The starting design is a 65-residue minibinder that lays two helices against a fibronectin type III-like domain-containing protein from Bacteroidota.

Target sequence: MYPFGYGLSYTTFAYSNLKVYPDTIQPDGKVTVSVDVKNTGKRDGQDVVQLYLRDVYSSVTTPRKNLKGFSRVSIKAGDTKTVTFELTSDELSLWNRQMKNVVEPGDFVVMVGSNSANLTLKKKFTVIGQ

Starting binder sequence: NHFMSKDQMLDMLQAMTKKLKEMLRRAKRALKNDGKYEKAIQMIIMLIMMMIQMLEQMMEYILNQ

The predicted pose of the binder on its target:
Amino acid sequence: MYPFGYGLSYTTFAYSNLKVYPDTIQPDGKVTVSVDVKNTGKRDGQDVVQLYLRDVYSSVTTPRKNLKGFSRVSIKAGDTKTVTFELTSDELSLWNRQMKNVVEPGDFVVMVGSNSANLTLKKKFTVIGQ
Amino acid sequence: NHFMSKDQMLDMLQAMTKKLKEMLRRAKRALKNDGKYEKAIQMIIMLIMMMIQMLEQMMEYILNQ
Repeated sequence: MYPFGYGLSYTTFAYSNLKVYPDTIQPDGKVTVSVDVKNTGKRDGQDVVQLYLRDVYSSVTTPRKNLKGFSRVSIKAGDTKTVTFELTSDELSLWNRQMKNVVEPGDFVVMVGSNSANLTLKKKFTVIGQ
Repeated sequence: NHFMSKDQMLDMLQAMTKKLKEMLRRAKRALKNDGKYEKAIQMIIMLIMMMIQMLEQMMEYILNQ
């Protein structure tokens, strides 16, 4: 097998079944993110699953995406593993214009992939107002 | 063994971020109690969040080289 994959692992991975639940939370709630990672190649290998978050509505300027987690997994050829992440106010809060640390109501987009330049799996959840 | 690998560096940064998040939760709990030191606690929370953001940026850079 020739490692022609541009410095990548000697196998390939496919992501599927991105789940974000519950899809609606209160500001102090918790969201679980799960994704299936399949080793589609003929060799055992490791993948590093990266989770990014984008705040769709924000009272202040925020980056288009922020790394919020990653998980290294070893997967035998042909096998699938489920990777999970948890998001809470630790990951969702910002400093607003009144210099308060808050989780603002609105939509957040969860993006999952093997690198930050090519995040193809995306799902939304919503923080509801009080 | 005497050089820190990419994986060892990522593990260290992830552990540091976890500890900072624990500190953040404690600071937020202290703020909720309407303590005498509200402004000082708010500044500590801001500092912790800035450090977390810096660590996240470092991890992103390392992960995507």

The binder's first helix runs past the target's Arg72 and Phe70 toward the acidic Asp90 and Glu91. Its second helix rests on the target's Trp95 and Leu94, crosses Leu67 and Phe70, and ends in hydrogen bonds to Gln50, Tyr52 and Ser116.

All structures and binding changes here come from computer prediction, not from experiment. Each round mutates the template, meaning the best binder so far, and is compared with it.

## Round 1: position 6

Binder Lys6, in the first helix, has no lasting contact with the target. What follows from changing lysine 6 to isoleucine?

Result: The mutation is predicted to improve binding, and Ile6 enters the template. It packs against the target's Tyr6. The gain may come from this nonpolar contact, from removing lysine's charge, or from both.

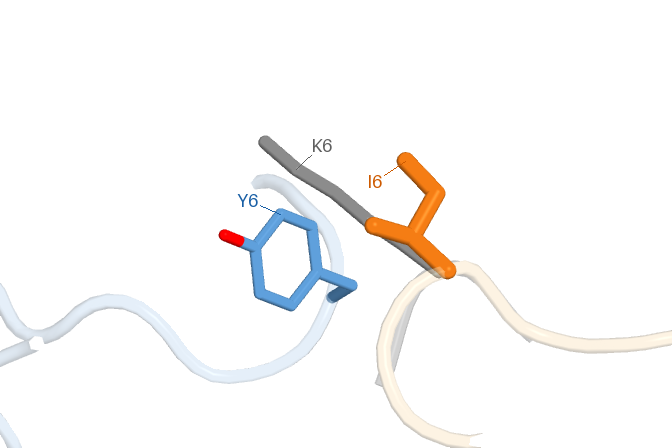
Lysine 6 to isoleucine beside the target's Tyr6, with the old side chain gray, the new one orange and the target blue. The close-ups each come from a single predicted structure, whose polar contacts are dashed; only those that persist from model to model count as bonds in the text.

## Round 2: positions 25 and 46

Binder Arg25 forms a salt bridge with the target's Asp90, and binder Met46 leans on the target's Trp95. How does the design fare with arginine 25 to tyrosine and methionine 46 to phenylalanine?

Result: Predicted affinity decreases sharply. Phe46 touches the target's Trp95 and Met99, but Tyr25 finds no stable partner. Binder Lys28 takes up the bridge to Asp90, while binder Lys21 and Met49 lose packing. Either mutation could be responsible.

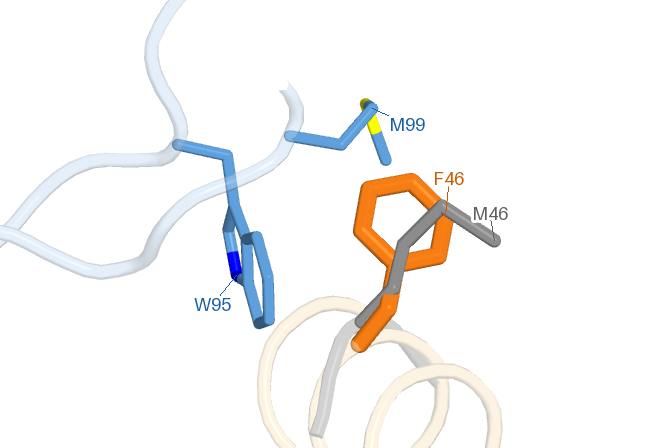
Methionine 46 to phenylalanine, with the target's Trp95 and Met99.

## Round 3: positions 14 and 59

Binder Gln14 and Met59 pack on the target's Phe70 from different helices, and Gln14 also hydrogen-bonds to its backbone. What about glutamine 14 to valine with methionine 59 to lysine?

Result: The pair is computed to be strongly unfavorable, and no reliable binding pose emerges. Valine cannot supply that hydrogen bond, and lysine brings charge to a nonpolar contact, so both are plausible causes.

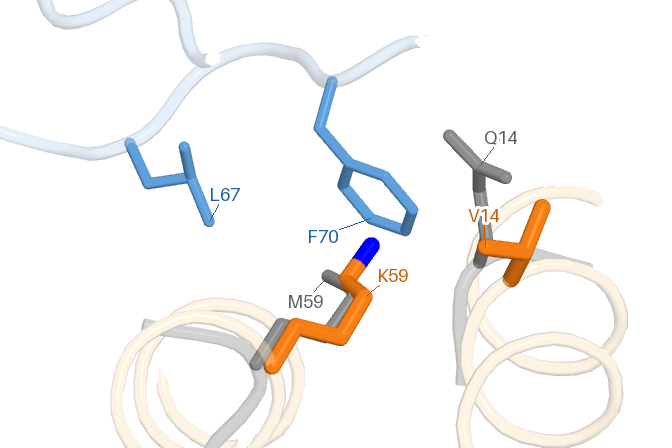
Glutamine 14 to valine and methionine 59 to lysine, with the target's Leu67 and Phe70.

## Round 4: positions 6 and 63

Binder Ile6 touches the target's Tyr6, while binder Leu63 nestles among the target's Val48, Gln50, Leu67 and Phe70. What do isoleucine 6 to phenylalanine and leucine 63 to alanine do?

Result: They are predicted to be very harmful. Phe6 only grazes the target's Phe4, and Ala63 has just a backbone hydrogen bond to Gln50. A new backbone hydrogen bond between binder Asp7 and the target's Arg72 apparently cannot offset the packing lost at both sites.

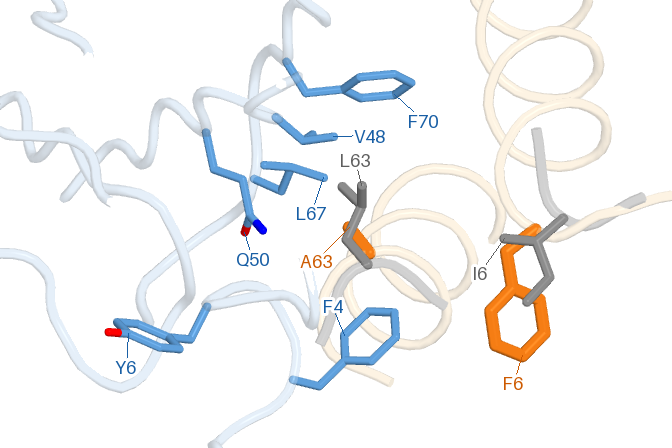
Isoleucine 6 to phenylalanine and leucine 63 to alanine, with the target's Phe4, Tyr6, Val48, Gln50, Leu67 and Phe70.

## Round 5: position 60

Binder Glu60, late in the second helix, lies against the target's Tyr52 and Leu67. How does glutamate 60 to leucine affect binding?

Result: It is predicted to impair binding severely, leaving the binder's placement uncertain. Although leucine usually suits such neighbors, its branched bulk may fit poorly here.

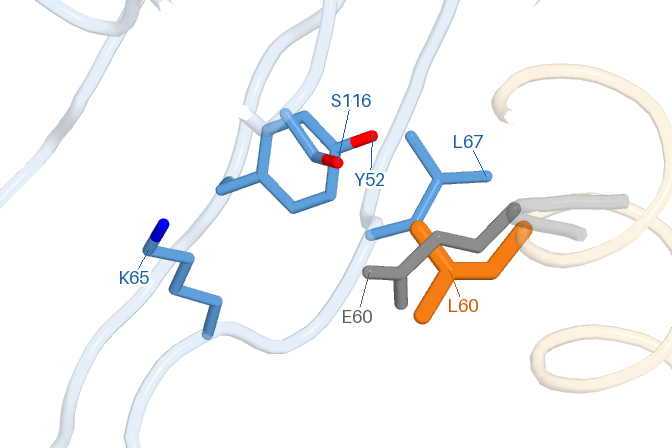
Glutamate 60 to leucine, with the target's Tyr52, Lys65, Leu67 and Ser116.

## Round 6: positions 6 and 60

The template still has Ile6 on the target's Tyr6, and Glu60 on the target's Tyr52 and Leu67. What comes of isoleucine 6 to lysine with glutamate 60 to aspartate?

Result: Predicted affinity decreases. Asp60 keeps the packing and adds a hydrogen bond to Tyr52, but Lys6 loses touch with the target. Undoing the mutation from round 1 could explain the decline, so aspartate's own effect is unclear.

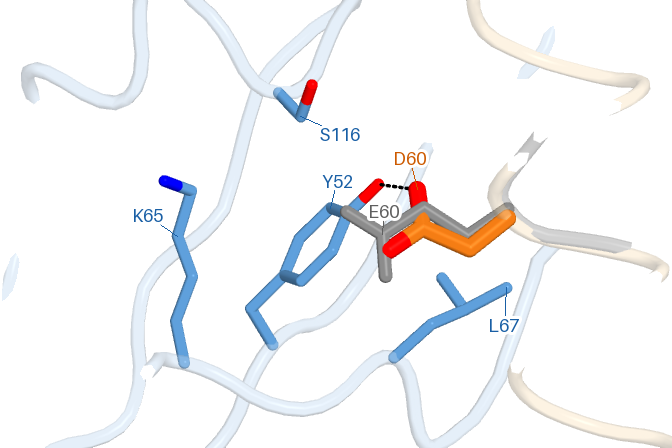
Glutamate 60 to aspartate, with the target's Tyr52, Lys65, Leu67 and Ser116.

## Round 7: positions 11 and 63

Binder Asp11 forms a salt bridge with the target's Arg72, and binder Leu63 sits against the target's Val48, Gln50, Leu67 and Phe70. How do aspartate 11 to glutamate and leucine 63 to valine turn out?

Result: These conservative changes are computed to be highly unfavorable, with no dependable pose. Valine is shorter than leucine and less suited to helices, which may matter, but the longer acid could contribute too.

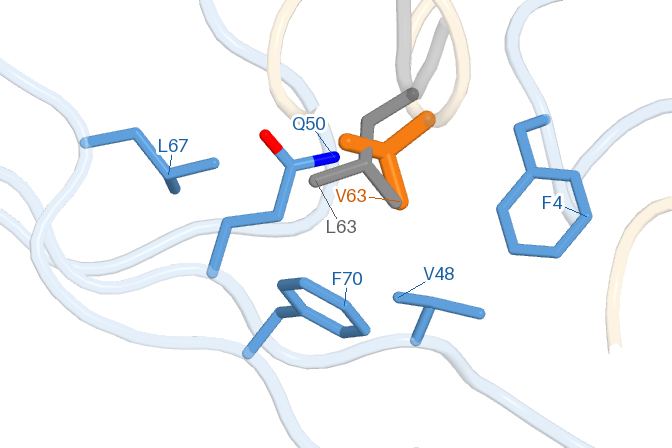
Leucine 63 to valine, with the target's Phe4, Val48, Gln50, Leu67 and Phe70.

## Round 8: positions 38 and 63

Binder Glu38 pairs with the target's Lys100, and binder Leu63 occupies the patch around the target's Leu67 and Phe70. What happens with glutamate 38 to proline and leucine 63 to phenylalanine?

Result: The combination is predicted to be harmful. Pro38 gives up the salt bridge. Phe63 keeps leucine's partners, but neighboring binder Asn64 loses its hydrogen bonds to the target's Gln50 and Tyr52 while gaining one to Ser116. The larger ring may nudge the helix end aside.

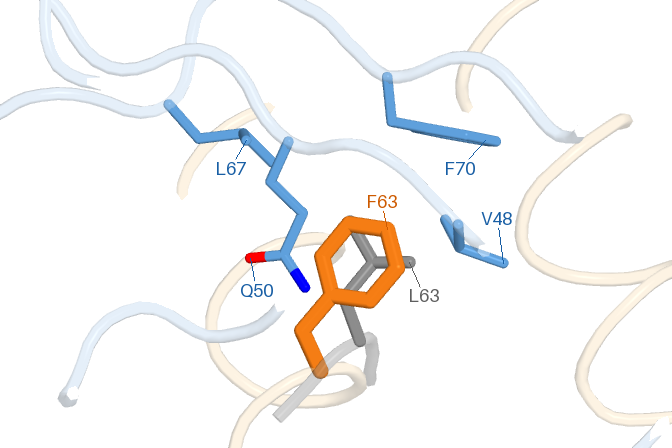
Leucine 63 to phenylalanine, with the target's Val48, Gln50, Leu67 and Phe70.

## Round 9: positions 14 and 46

Binder Gln14 hydrogen-bonds to the backbone of the target's Phe70, and binder Met46 touches the target's Trp95. Where do glutamine 14 to methionine and methionine 46 to phenylalanine lead?

Result: Predicted affinity decreases steeply. Met14 packs on Phe70 without the hydrogen bond, and Phe46 again reaches the target's Trp95 and Met99. The missing bond is a likely cost, though Phe46 also featured in round 2's decline.

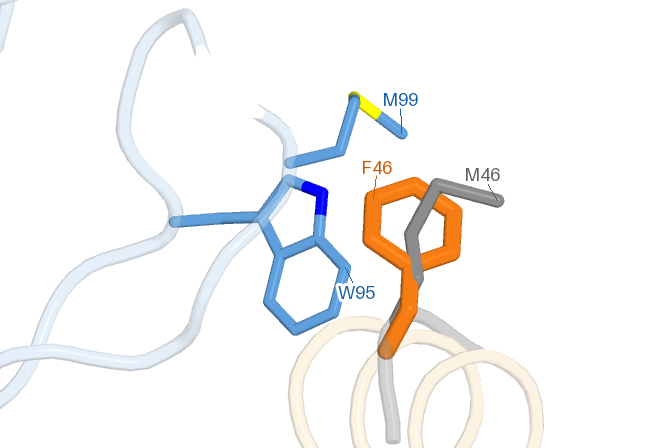
Methionine 46 to phenylalanine, shown with the target's Trp95 and Met99.

## Round 10: positions 25 and 64

Binder Arg25 bridges to the target's Asp90, while binder Asn64 hydrogen-bonds to the target's Gln50, Tyr52 and Ser116 backbone. What is the effect of arginine 25 to lysine plus asparagine 64 to leucine?

Result: The pair is predicted to impair binding greatly, and the complex cannot be modelled with confidence. Lysine preserves the charge, whereas leucine's side chain cannot hydrogen-bond, making position 64 the likelier cause, though it is not tested alone.

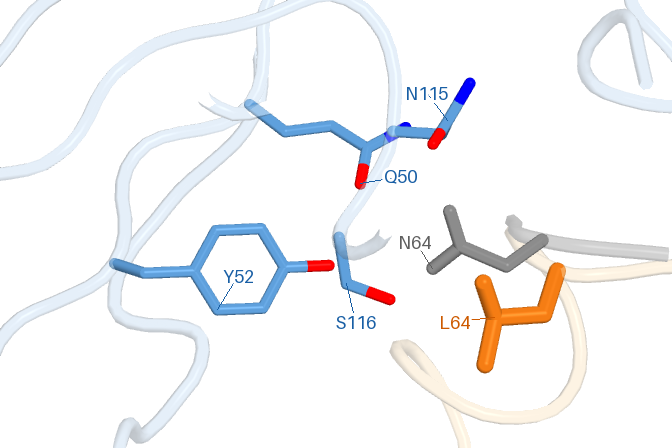
Asparagine 64 to leucine, with the target's Gln50, Tyr52, Asn115 and Ser116.

## Round 11: position 60

Binder Glu60 remains against the target's Tyr52 and Leu67. What does glutamate 60 to proline do?

Result: It is computed to be very unfavorable, with no convincing pose. Proline lacks the backbone amide hydrogen a helix relies on, so it probably distorts the stretch carrying binder Leu63 and Asn64.

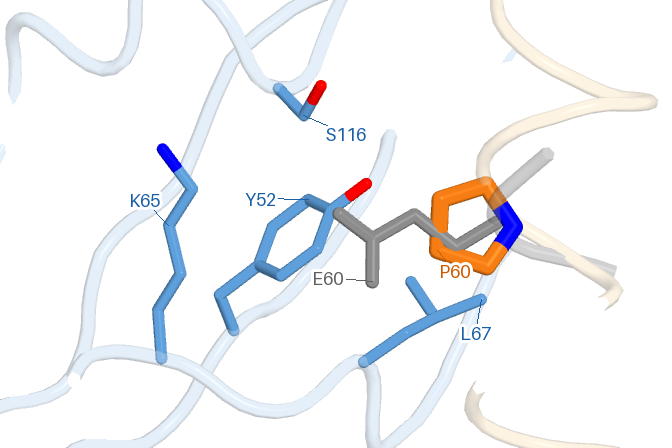
Glutamate 60 to proline, with the target's Tyr52, Lys65, Leu67 and Ser116.

## Round 12: positions 42 and 60

Binder Gln42, in the second helix, only brushes the target's Trp95, Met99 and Lys100, while binder Glu60 touches the target's Tyr52 and Leu67. What about glutamine 42 to arginine with glutamate 60 to alanine?

Result: Predicted affinity increases, and both mutations join the template. Arg42 hydrogen-bonds to the Met99 backbone and packs on Lys100 despite their like charges. Ala60 still touches Leu67. Binder Glu56 gains packing on the target's Lys68, although binder Ile6 slips off Tyr6. Arginine's reach and alanine's small, helix-friendly shape may each contribute.

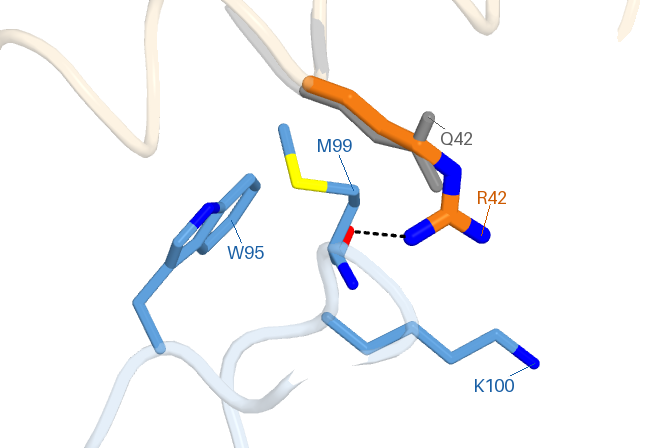
Glutamine 42 to arginine, with the target's Trp95, Met99 and Lys100.

## Round 13: positions 24 and 28

In the first helix, binder Leu24 scarcely meets the target's Asn101, while binder Lys28 packs on it and hydrogen-bonds to it. How do leucine 24 to asparagine and lysine 28 to asparagine fare?

Result: Together they are predicted to be helpful, and the template takes both. Asn24 remains peripheral, Asn28 packs on Asn101 without the hydrogen bond, and binder Ile45 gains packing there. Shorter side chains may allow a closer fit, but the contacts do not clearly explain the gain.

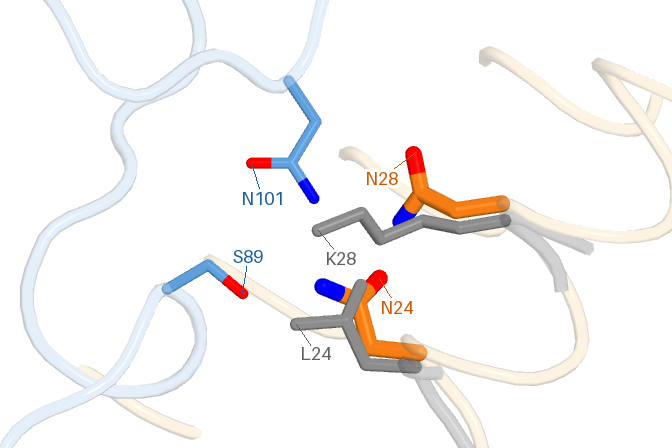
Leucine 24 and lysine 28 to asparagine, with the target's Ser89 and Asn101.

## Round 14: position 7

Binder Asp7 packs on the target's Arg72 and forms a salt bridge with it. What does aspartate 7 to glutamate change?

Result: The mutation is predicted to be harmless but brings no gain, so Asp7 stays. Glu7 makes the same contacts, suggesting that the flexible arginine accommodates either acid.

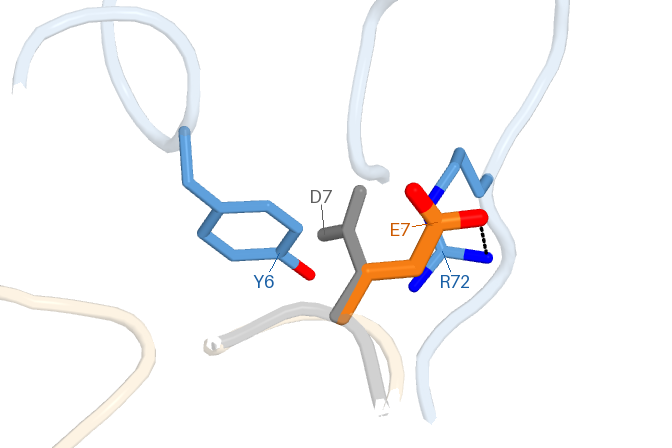
Aspartate 7 to glutamate, with the target's Tyr6 and Arg72.

## Round 15: position 6

In the current template, binder Ile6 is back against the target's Tyr6. What follows from isoleucine 6 to glutamine?

Result: Predicted affinity is essentially unchanged, and Ile6 is kept. Gln6 has no persistent contact, so this packing seems dispensable here. Round 1 may therefore owe more to removing lysine than to adding isoleucine.

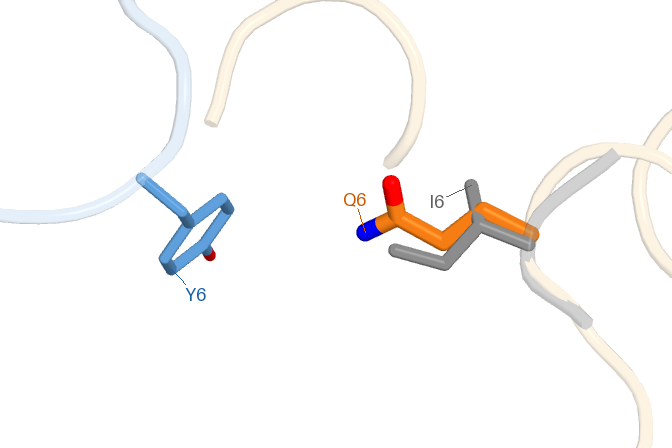
Isoleucine 6 to glutamine, with the target's Tyr6.

## Round 16: position 10

Binder Leu10 rests on the target's aromatic Tyr6 and Phe70. How does leucine 10 to glutamine affect the design?

Result: It is predicted to impair binding markedly. Gln10 still touches Phe70 and hydrogen-bonds to the target's Arg72, but leaves Tyr6, while binder Asn28 and Ile45 lose their packing on the target's Asn101. A polar amide seems a poor substitute for leucine against these rings.

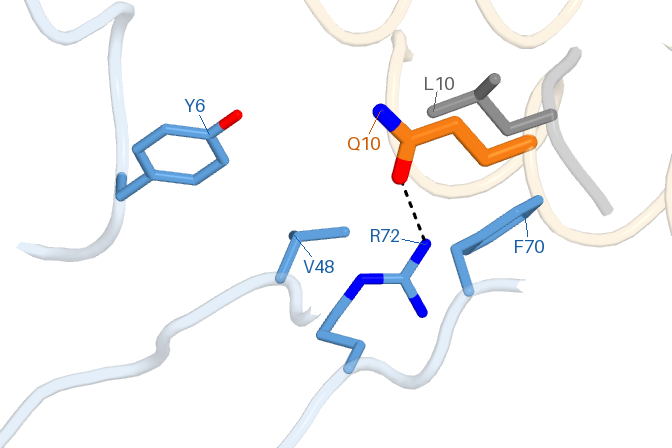
Leucine 10 to glutamine, with the target's Tyr6, Val48, Phe70 and Arg72.

## Round 17: positions 25 and 63

Binder Arg25 pairs with the target's Asp90, and binder Leu63 now contacts the target's Tyr6, Gln50, Leu67 and Phe70. What comes of arginine 25 to glutamine and leucine 63 to tyrosine?

Result: They are computed to be strongly unfavorable, and no trustworthy pose is found. Glutamine cannot form the salt bridge, and tyrosine may crowd leucine's site; the two effects cannot be separated.

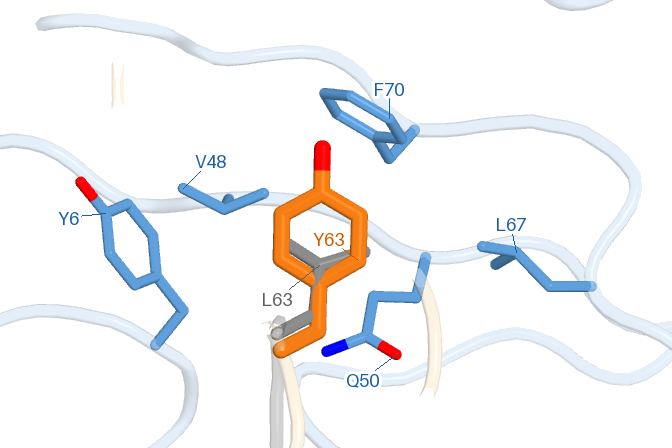
Leucine 63 to tyrosine, laid onto the template's pose, with the target's Tyr6, Val48, Gln50, Leu67 and Phe70.

## Round 18: position 28

Binder Asn28 lies against the target's Asn101. What does asparagine 28 to tyrosine do?

Result: Predicted affinity decreases. Tyr28 hardly reaches Asn101, and distant binder Asp7 loses its packing on the target's Arg72. The large ring may fit poorly and shift the helix.

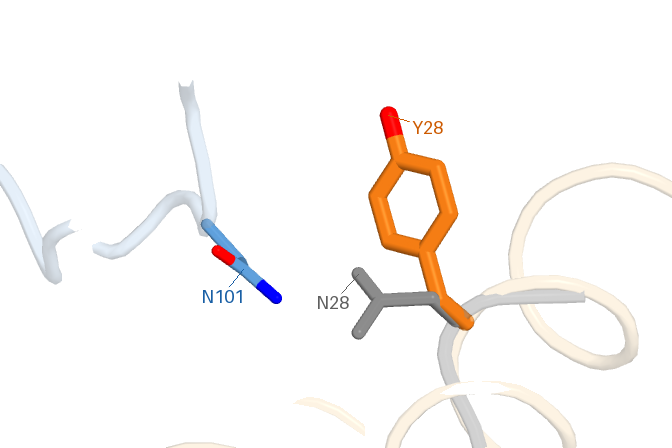
Asparagine 28 to tyrosine, with the target's Asn101.

## The design and the target's preferences

The best design is the template from round 13, carrying Ile6, Asn24, Asn28, Arg42 and Ala60. Its interface is modelled with confidence, and its predicted binding is far better than that of the starting design.

Final binder sequence: NHFMSIDQMLDMLQAMTKKLKEMNRRANRALKNDGKYEKAIRMIIMLIMMMIQMLEQMMAYILNQ

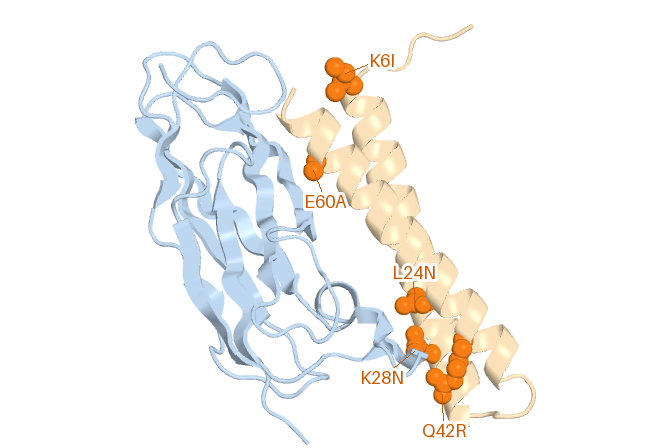
The whole final complex, with the target pale blue, the binder pale orange and the side chains that differ from the start as orange spheres.

The predictions favor a nonpolar core around the target's Phe70, Tyr6 and Leu67, supplied by binder Leu10, Met59 and Leu63. The evidence is most direct for Leu10. Every replacement of Leu63, smaller or larger, is computed to be unfavorable, though always alongside another mutation. Binder Ile45, Met46 and Met49 cover a second patch around the target's Trp95, where phenylalanine at 46 appears only in poorer designs.

Around these patches, the predictions favor polar partners: binder Gln14 for the target's Phe70 backbone, Asn64 for its Gln50 and Tyr52, and Arg42 for its Met99 backbone. Binder Lys21 and Arg25 meet the target's Glu91 and Asp90, while binder acids at 7, 11 and 56 meet its Arg72 and Lys68. Apart from position 7, which accepts either acid, none of these is varied alone.

Compact residues are favored at binder positions 28 and 60, and position 6 accepts isoleucine or glutamine. The predictions argue against lysine at 6, glutamine at 10, tyrosine at 28, and leucine or proline at 60.